Designing a minibinder against a DUF7716 domain-containing protein from Neisseriaceae

The target is a DUF7716 domain-containing protein from Neisseriaceae, with this sequence: MNPFAIQTKYRLFDLIDFVVDATKKNISDGRDYFEYRDIFIENISIDLADDPYCFVDEPLDDDLIDEDENPEGYSDFVISNKLKLLYYGQQFVSVIENSLLQKNEASIGEIVQNLKFYSKHDTYMDMK

The starting binder has this sequence: SIRAILLEMKRLVQDAQLRLDNIYFRLRKAGADDEILEVWEDVREVIIEAREEVEEALEEARQ

Here is the predicted structure of the unmutated complex.
Amino acid sequence: MNPFAIQTKYRLFDLIDFVVDATKKNISDGRDYFEYRDIFIENISIDLADDPYCFVDEPLDDDLIDEDENPEGYSDFVISNKLKLLYYGQQFVSVIENSLLQKNEASIGEIVQNLKFYSKHDTYMDMK
Amino acid sequence: SIRAILLEMKRLVQDAQLRLDNIYFRLRKAGADDEILEVWEDVREVIIEAREEVEEALEEARQ
Repeated sequence: MNPFAIQTKYRLFDLIDFVVDATKKNISDGRDYFEYRDIFIENISIDLADDPYCFVDEPLDDDLIDEDENPEGYSDFVISNKLKLLYYGQQFVSVIENSLLQKNEASIGEIVQNLKFYSKHDTYMDMK
Repeated sequence: SIRAILLEMKRLVQDAQLRLDNIYFRLRKAGADDEILEVWEDVREVIIEAREEVEEALEEARQ
């Protein structure tokens, strides 16, 4: 069962809430869903704290790889809508899980701070 | 394709880095001393080097 349809617009915080809920219940649903699904966004410069709209899509389509035009193998949906990769699904889940490991009651705002920190520093922020 | 295989390799190494970085916090929570954290740092360095090698291979194939 897929909680979110691919190539469909969702609020970032809805995706975060799904992973937070699964993590707190100690079930693998969040990690399983995002194992092979990445998160894309129209405007990569938007502040994630504003709960922007984003999309989930499957990564890497070998048949669509083109060295010059599509070196990452993004779907036709991603290409034609000019979407940018926001997070690999594995990164998204791992940052949220780490946030909750460090601070059991981390707020969605604190999780967003860790997500932004990861984007900038390629590692998790130290949460208190 | 070869590029697709390299992209899969990148995802594998990237996941290793994500999990290793989480292990750091588990070690700190368990009270690991500086000697143990140094081992962790040495392992992380190897993982980062592996990631950089895969990224370099992908960049050469792209050009």

All structures and binding outcomes described here are computed predictions, not measurements.

The first candidate changes K to R at binder position 10. Engineered into the starting design, this replacement tightens predicted binding. K10, on the binder's first helix, hydrogen bonds to target Y88. R10 keeps that bond and adds a salt bridge to target E72, probably because its broad guanidinium group can reach both partners. This candidate becomes the parent, the best design so far, on which further replacements are made.

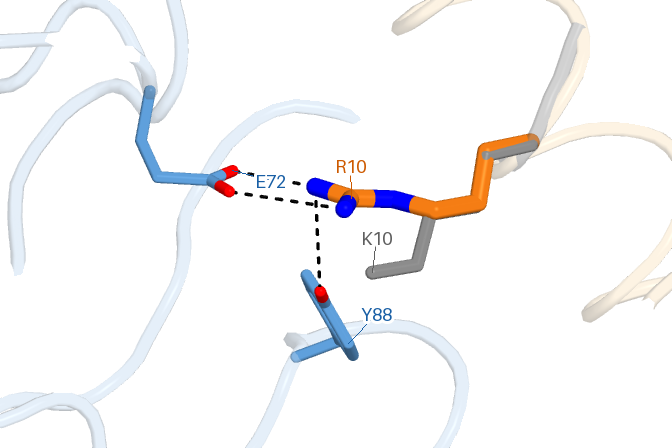
K to R at binder position 10, with the old side chain in gray, the new one in orange, and target E72 and Y88 in blue. Only one of the repeated predictions is pictured each time, with dashes for its possible hydrogen bonds; the text goes by what most predictions agree on, which may be fewer bonds.

The second candidate combines S to N at position 1 with R to H at position 10. Its predicted binding trails far behind the parent's. In the parent, S1 hydrogen bonds to target D62, while R10 links target E72 and Y88. The candidate cannot be placed reliably on the target, so its contacts are unknown. Histidine, shorter and mostly uncharged, seems a poor substitute for arginine here, but either replacement could be responsible, and neither is kept.

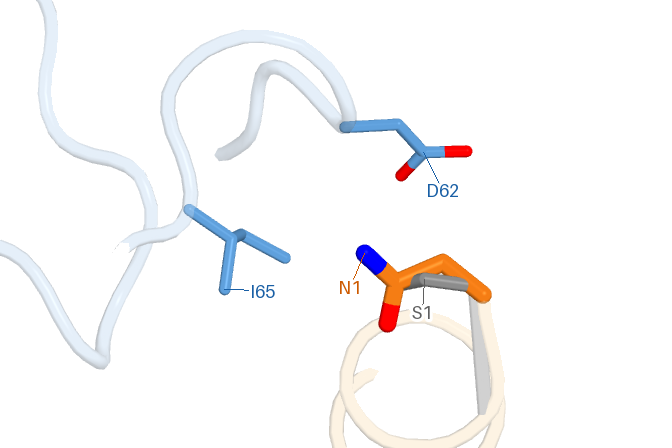
S to N at binder position 1, with target D62 and I65.

If L to Y at position 7 and R to G at position 26 are applied to the parent, predicted binding falls sharply. Binder L7 rests against target L60 and E72, whereas binder R26 only grazes target L101. No dependable complex emerges for the candidate. Tyrosine may be too bulky for the leucine's place, or glycine may weaken the first helix. The parent stands.

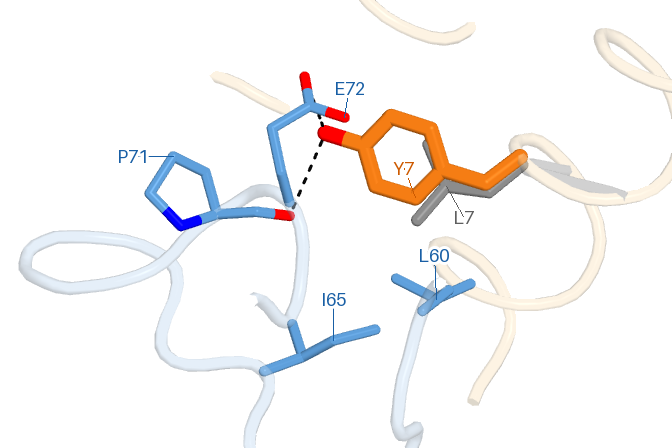
L to Y at binder position 7, with target L60, I65, P71 and E72.

Engineered into the parent together, R to M at position 10 and R to W at position 11 greatly loosen modelled binding. Both arginines form salt bridges in the parent, R10 with target E72 and R11 with target D38, and R11 also lies against target P59. The candidate's position on the target is uncertain, but neither new side chain carries a charge to complement this acidic surface, a plausible reason for the loss. Both replacements are dropped.

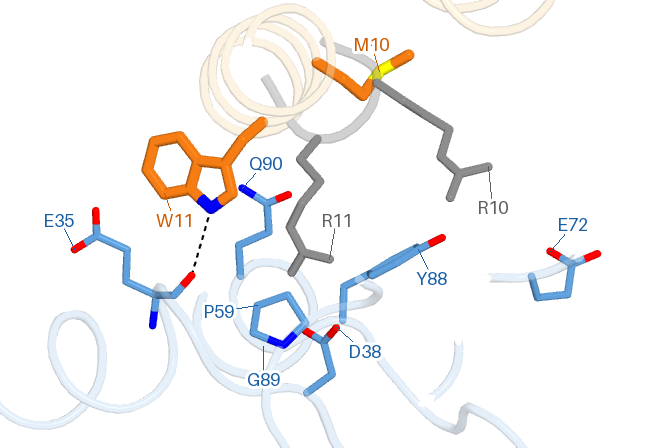
R to M at binder position 10 and R to W at position 11, with target residues including D38, P59, E72 and Y88.

The next candidate carries L to A at position 18 and D to S at position 33. Its predicted binding surpasses the parent's. Binder L18 sits among target Q90, Q91, S94, Y118 and Y124, and A18 retains only a backbone hydrogen bond to target Y124. Nearby, binder Q14 and D15 gain hydrogen bonds to target Q91 and Q90, respectively, and binder E8 meets target L60. Binder Q17 loses its bond to the side chain of target D122, and binder F25 loses contact with target D126. Position 33, in a binder loop, has no lasting contact either way. The smaller residue at 18 may let the helix settle against a largely polar patch, although the two effects cannot be separated. This candidate becomes the parent.

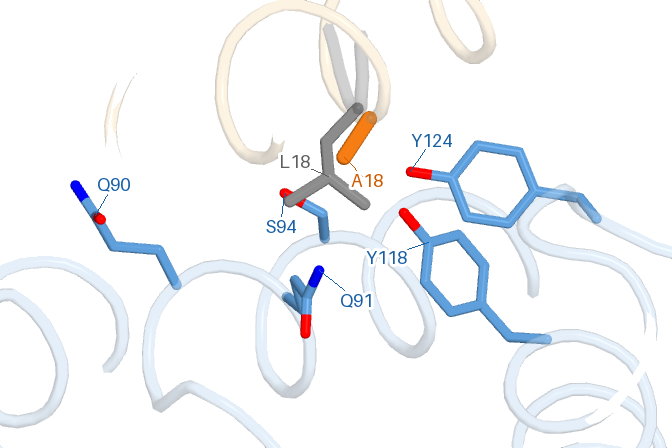
L to A at binder position 18, with target Q90, Q91, S94, Y118 and Y124.

If A to M at position 4 and Q to Y at position 17 are applied to this new parent, predicted binding goes down. Binder M4 touches target I65 as well as D62, and binder Y17 keeps the hydrogen bond to the backbone of target D122 while also leaning on that residue. Other contacts appear, including a salt bridge from binder D15 to target R31, but the bond from binder Q14 to target Q91 disappears. These changes, mostly gains, do not readily explain the decline. Neither replacement is kept.

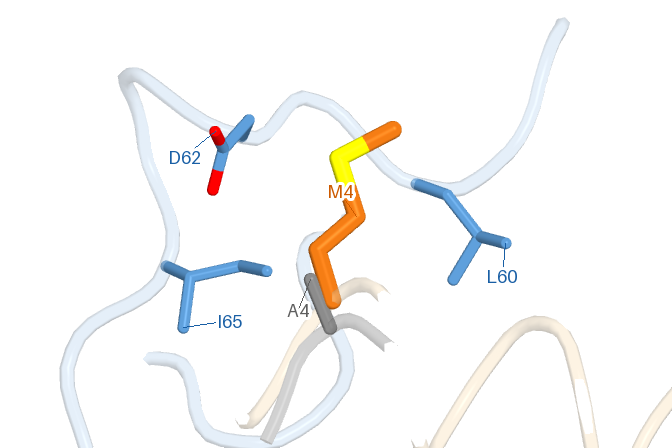
A to M at binder position 4, with target L60, D62 and I65.

Built into the parent, E to M at position 8 and R to M at position 10 loosen computed binding. Binder M8 only brushes target L60, against which E8 rests. Binder M10 loses the salt bridge to target E72 and the hydrogen bond to target Y88, and the bond from binder Q14 to target Q91 also goes. Binder R3 now pairs with target E72, apparently without making up the difference. The loss of R10's polar contacts is the likeliest cause, though it is not isolated. The parent is retained.

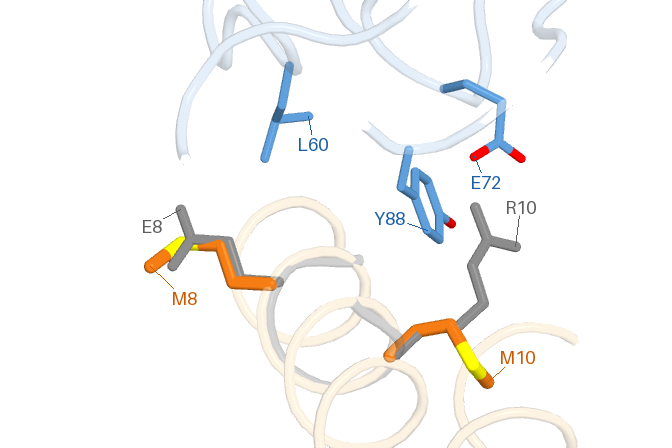
E to M at binder position 8 and R to M at position 10, with target L60, E72 and Y88.

Another candidate pairs R to I at position 11 with R to E at position 62. Its modelled binding falls far short of the parent's. In the parent, R11 forms a salt bridge with target D38 and lies against target P59 and Y88, while R62 hydrogen bonds to the backbone of target E67. The candidate has no trustworthy bound arrangement. Removing both positive charges and adding a negative one probably suits this acidic region poorly, and the pair is discarded.

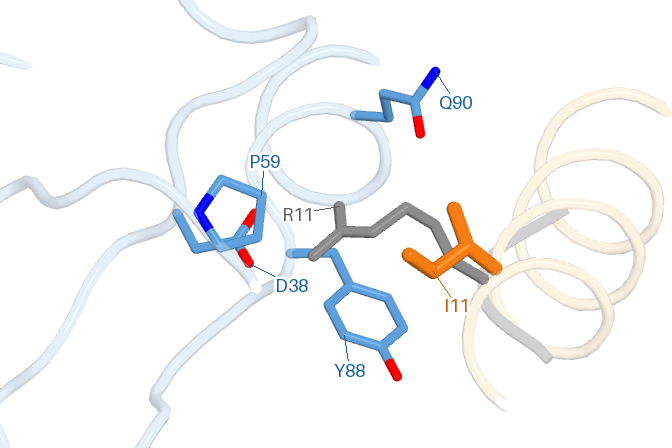
R to I at binder position 11, overlaid on the parent's pose, with target D38, P59, Y88 and Q90.

If R to H at position 44 is applied alone, predicted binding drops steeply. R44, on the binder's second helix, only skims target D122 and T123, and H44 makes no persistent contact. Binder N22 and R26 even gain contacts with target N98 and L101, respectively. The contacts do not account for so large an effect. Arginine may offer a favorable charge near target D122 or support the binder's own structure. R44 stays.

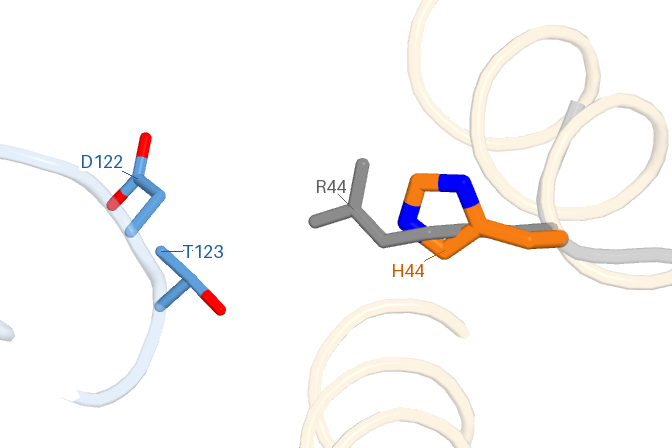
R to H at binder position 44, with target D122 and T123.

Introduced into the parent, A to G at position 18 weakens predicted binding. The backbone hydrogen bond to target Y124 survives, and contacts are gained elsewhere, such as binder A4 with target L60, so lost contacts are not the explanation. Glycine favors a helix much less than alanine does and may make the middle of the binding helix too flexible. A18 is retained.

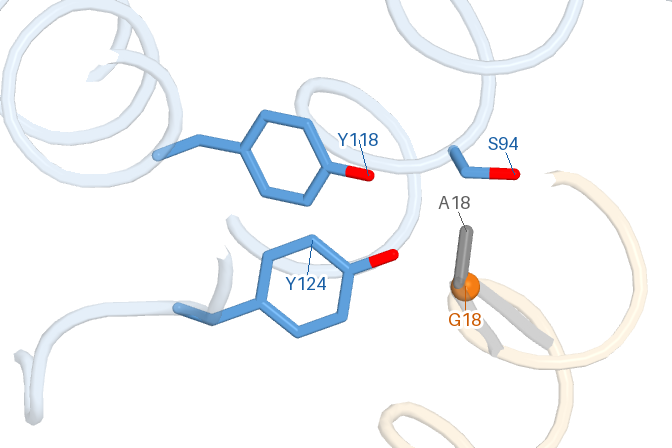
A to G at binder position 18, with target S94, Y118 and Y124.

Predicted binding by the candidate with D to E at position 21 resembles that of the parent. Either acidic side chain hydrogen bonds to target T123 and rests on target Y124. The longer glutamate also presses against T123, and gains elsewhere include a salt bridge from binder R28 to target D126. The site seems to accept either length, and with no clear benefit the parent keeps D21.

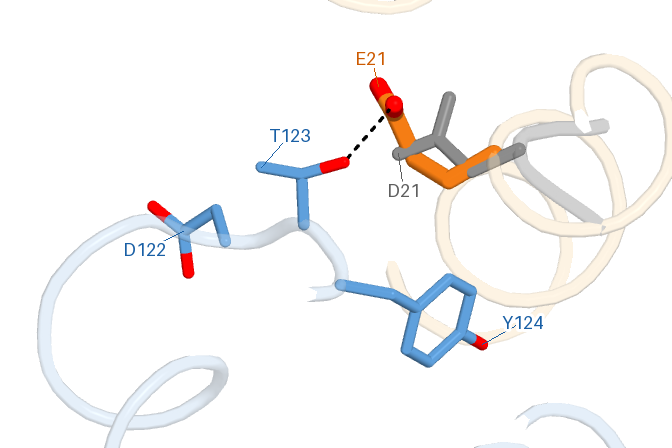
D to E at binder position 21, with target D122, T123 and Y124.

If R to Y at position 10 and N to D at position 22 are applied together, binding is expected to fall a long way. The candidate cannot be positioned with confidence. Tyrosine cannot reproduce the salt bridge from binder R10 to target E72. Aspartate, meanwhile, puts a charge in place of the neutral amide that hydrogen bonds to target N98. Either change could contribute, and neither is carried forward.

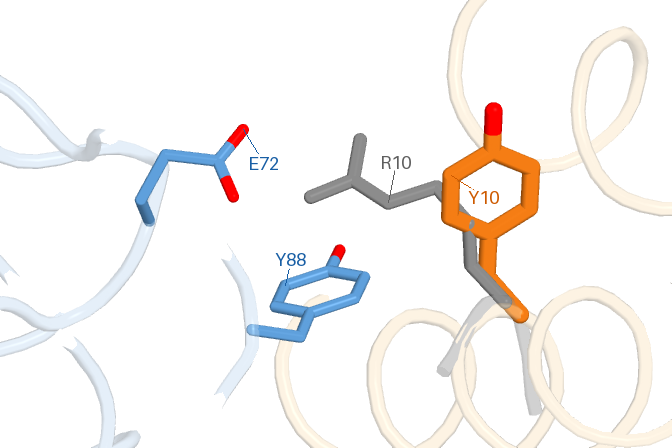
R to Y at binder position 10, overlaid on the parent's pose, with target E72 and Y88.

Engineered into the parent, E to F at position 8 and D to S at position 15 roughly preserve predicted binding. Binder F8 makes only glancing contact with target Y36 and L60. Binder S15 still touches target Q90 but lacks the hydrogen bond made by D15. Binder R19 now bonds to Q90 instead and no longer sits close to the like charge of target R31, while binder A18 meets target Q91 and Y118. Gains and losses appear to cancel, and the parent is unchanged.

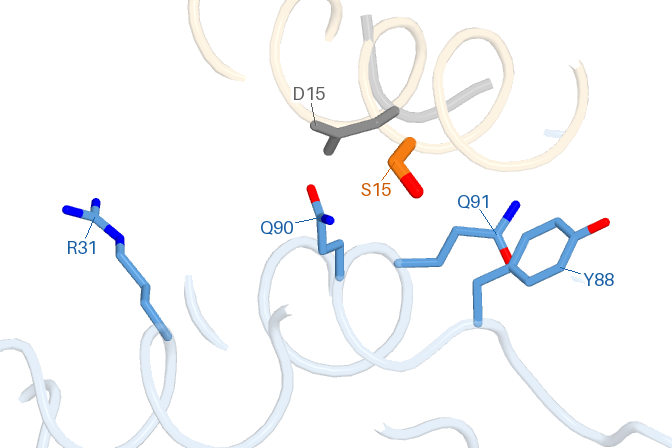
D to S at binder position 15, with target R31, Y88, Q90 and Q91.

Computed binding by the candidate with R to D at position 44 lags far behind the parent's. The light contact of binder R44 with target D122 and T123 is gone. Binder Q17 also loses its hydrogen bond to the backbone of target D122, and binder D21 its bond to target T123. A negative charge here may repel target D122 and disturb the neighboring bonds. The parent again keeps R44.

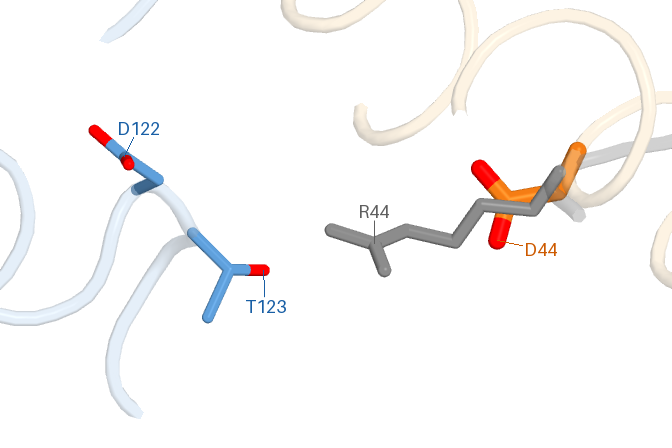
R to D at binder position 44, with target D122 and T123.

If Q to Y at position 14 and F to Y at position 25 are applied to the parent, predicted binding goes up. Binder Y14 gives up the glutamine's hydrogen bond to target Q91 but still lies against target Y88, now with an aromatic ring. Binder Y25 keeps the phenylalanine's contacts with target Q102 and Y124 and adds a hydrogen bond to target D126, presumably through its hydroxyl. Binder N22 also fits more closely against target N98. Either tyrosine could supply the gain, and both pass into the new parent.

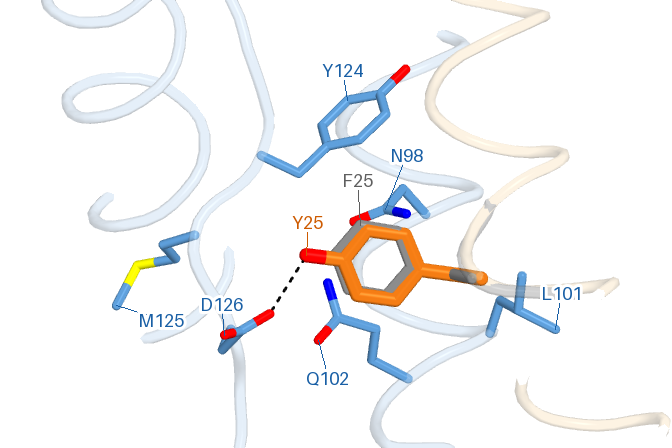
F to Y at binder position 25, with target residues including Q102, Y124 and D126.

Built into that parent, A to M at position 4 and R to N at position 44 greatly loosen predicted binding. Binder M4 again reaches target I65. In this parent R44 hydrogen bonds to the backbone of target D122, whereas N44 has no stable contact, and the bond from binder D21 to target T123 is lost too. The single replacements at position 44 suggest that losing arginine is the main cause, although M4 may contribute. Neither replacement is kept.

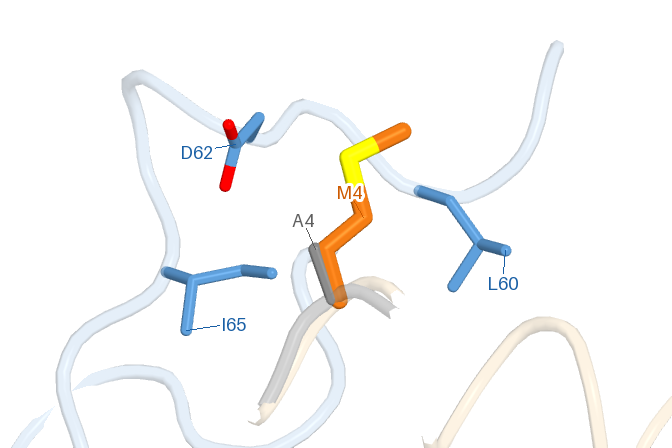
A to M at binder position 4, with target L60, D62 and I65.

The best design overall therefore carries K to R at position 10, Q to Y at 14, L to A at 18, F to Y at 25 and D to S at 33. Its interface is modelled with confidence, and its predicted binding is far better than that of the starting design. Its sequence is: SIRAILLEMRRLVYDAQARLDNIYYRLRKAGASDEILEVWEDVREVIIEAREEVEEALEEARQ

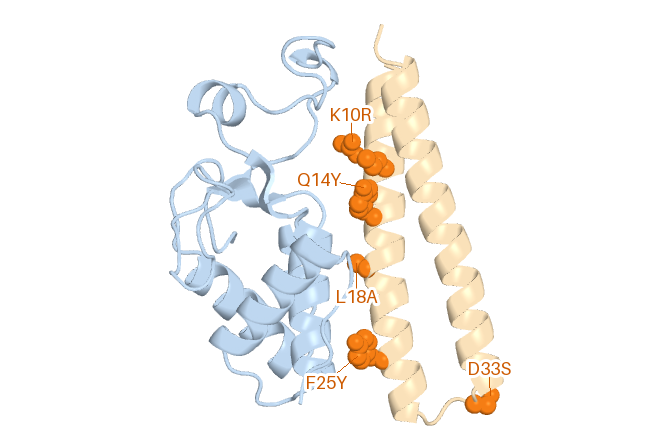
The whole final complex, with the target in pale blue, the binder in pale orange and the side chains that differ from the start as orange spheres.

Against this target, the predictions favor a binder whose first helix carries most of the interface and whose arginines face the acidic patches. Binder R10 pairs with target E72 and bonds to target Y88, binder R11 pairs with target D38, and binder R44 and R51 reach target D122 from the second helix. Single replacements support arginine at positions 10 and 44. The evidence at 11 comes only from paired replacements, and 51 is untested.

Along the first helix, the predictions favor a small alanine at 18 and, taken together, tyrosines at 14 and 25, facing target Y88 and D126, respectively. Position 21 accepts either acidic residue, and positions 8 and 15 show some tolerance. The best design also retains S1 and N22 as hydrogen bond partners for target D62 and N98, and L7 as a hydrophobic contact for target L60.

The predictions argue against removing the arginines at 10, 11 or 44 and against glycine at 18. Less certainly, they disfavor bulkier residues at 4, 7 and 17. Added contact alone does not ensure better predicted binding, which appears to depend more on matching the charge and size of each side chain to the patch it faces.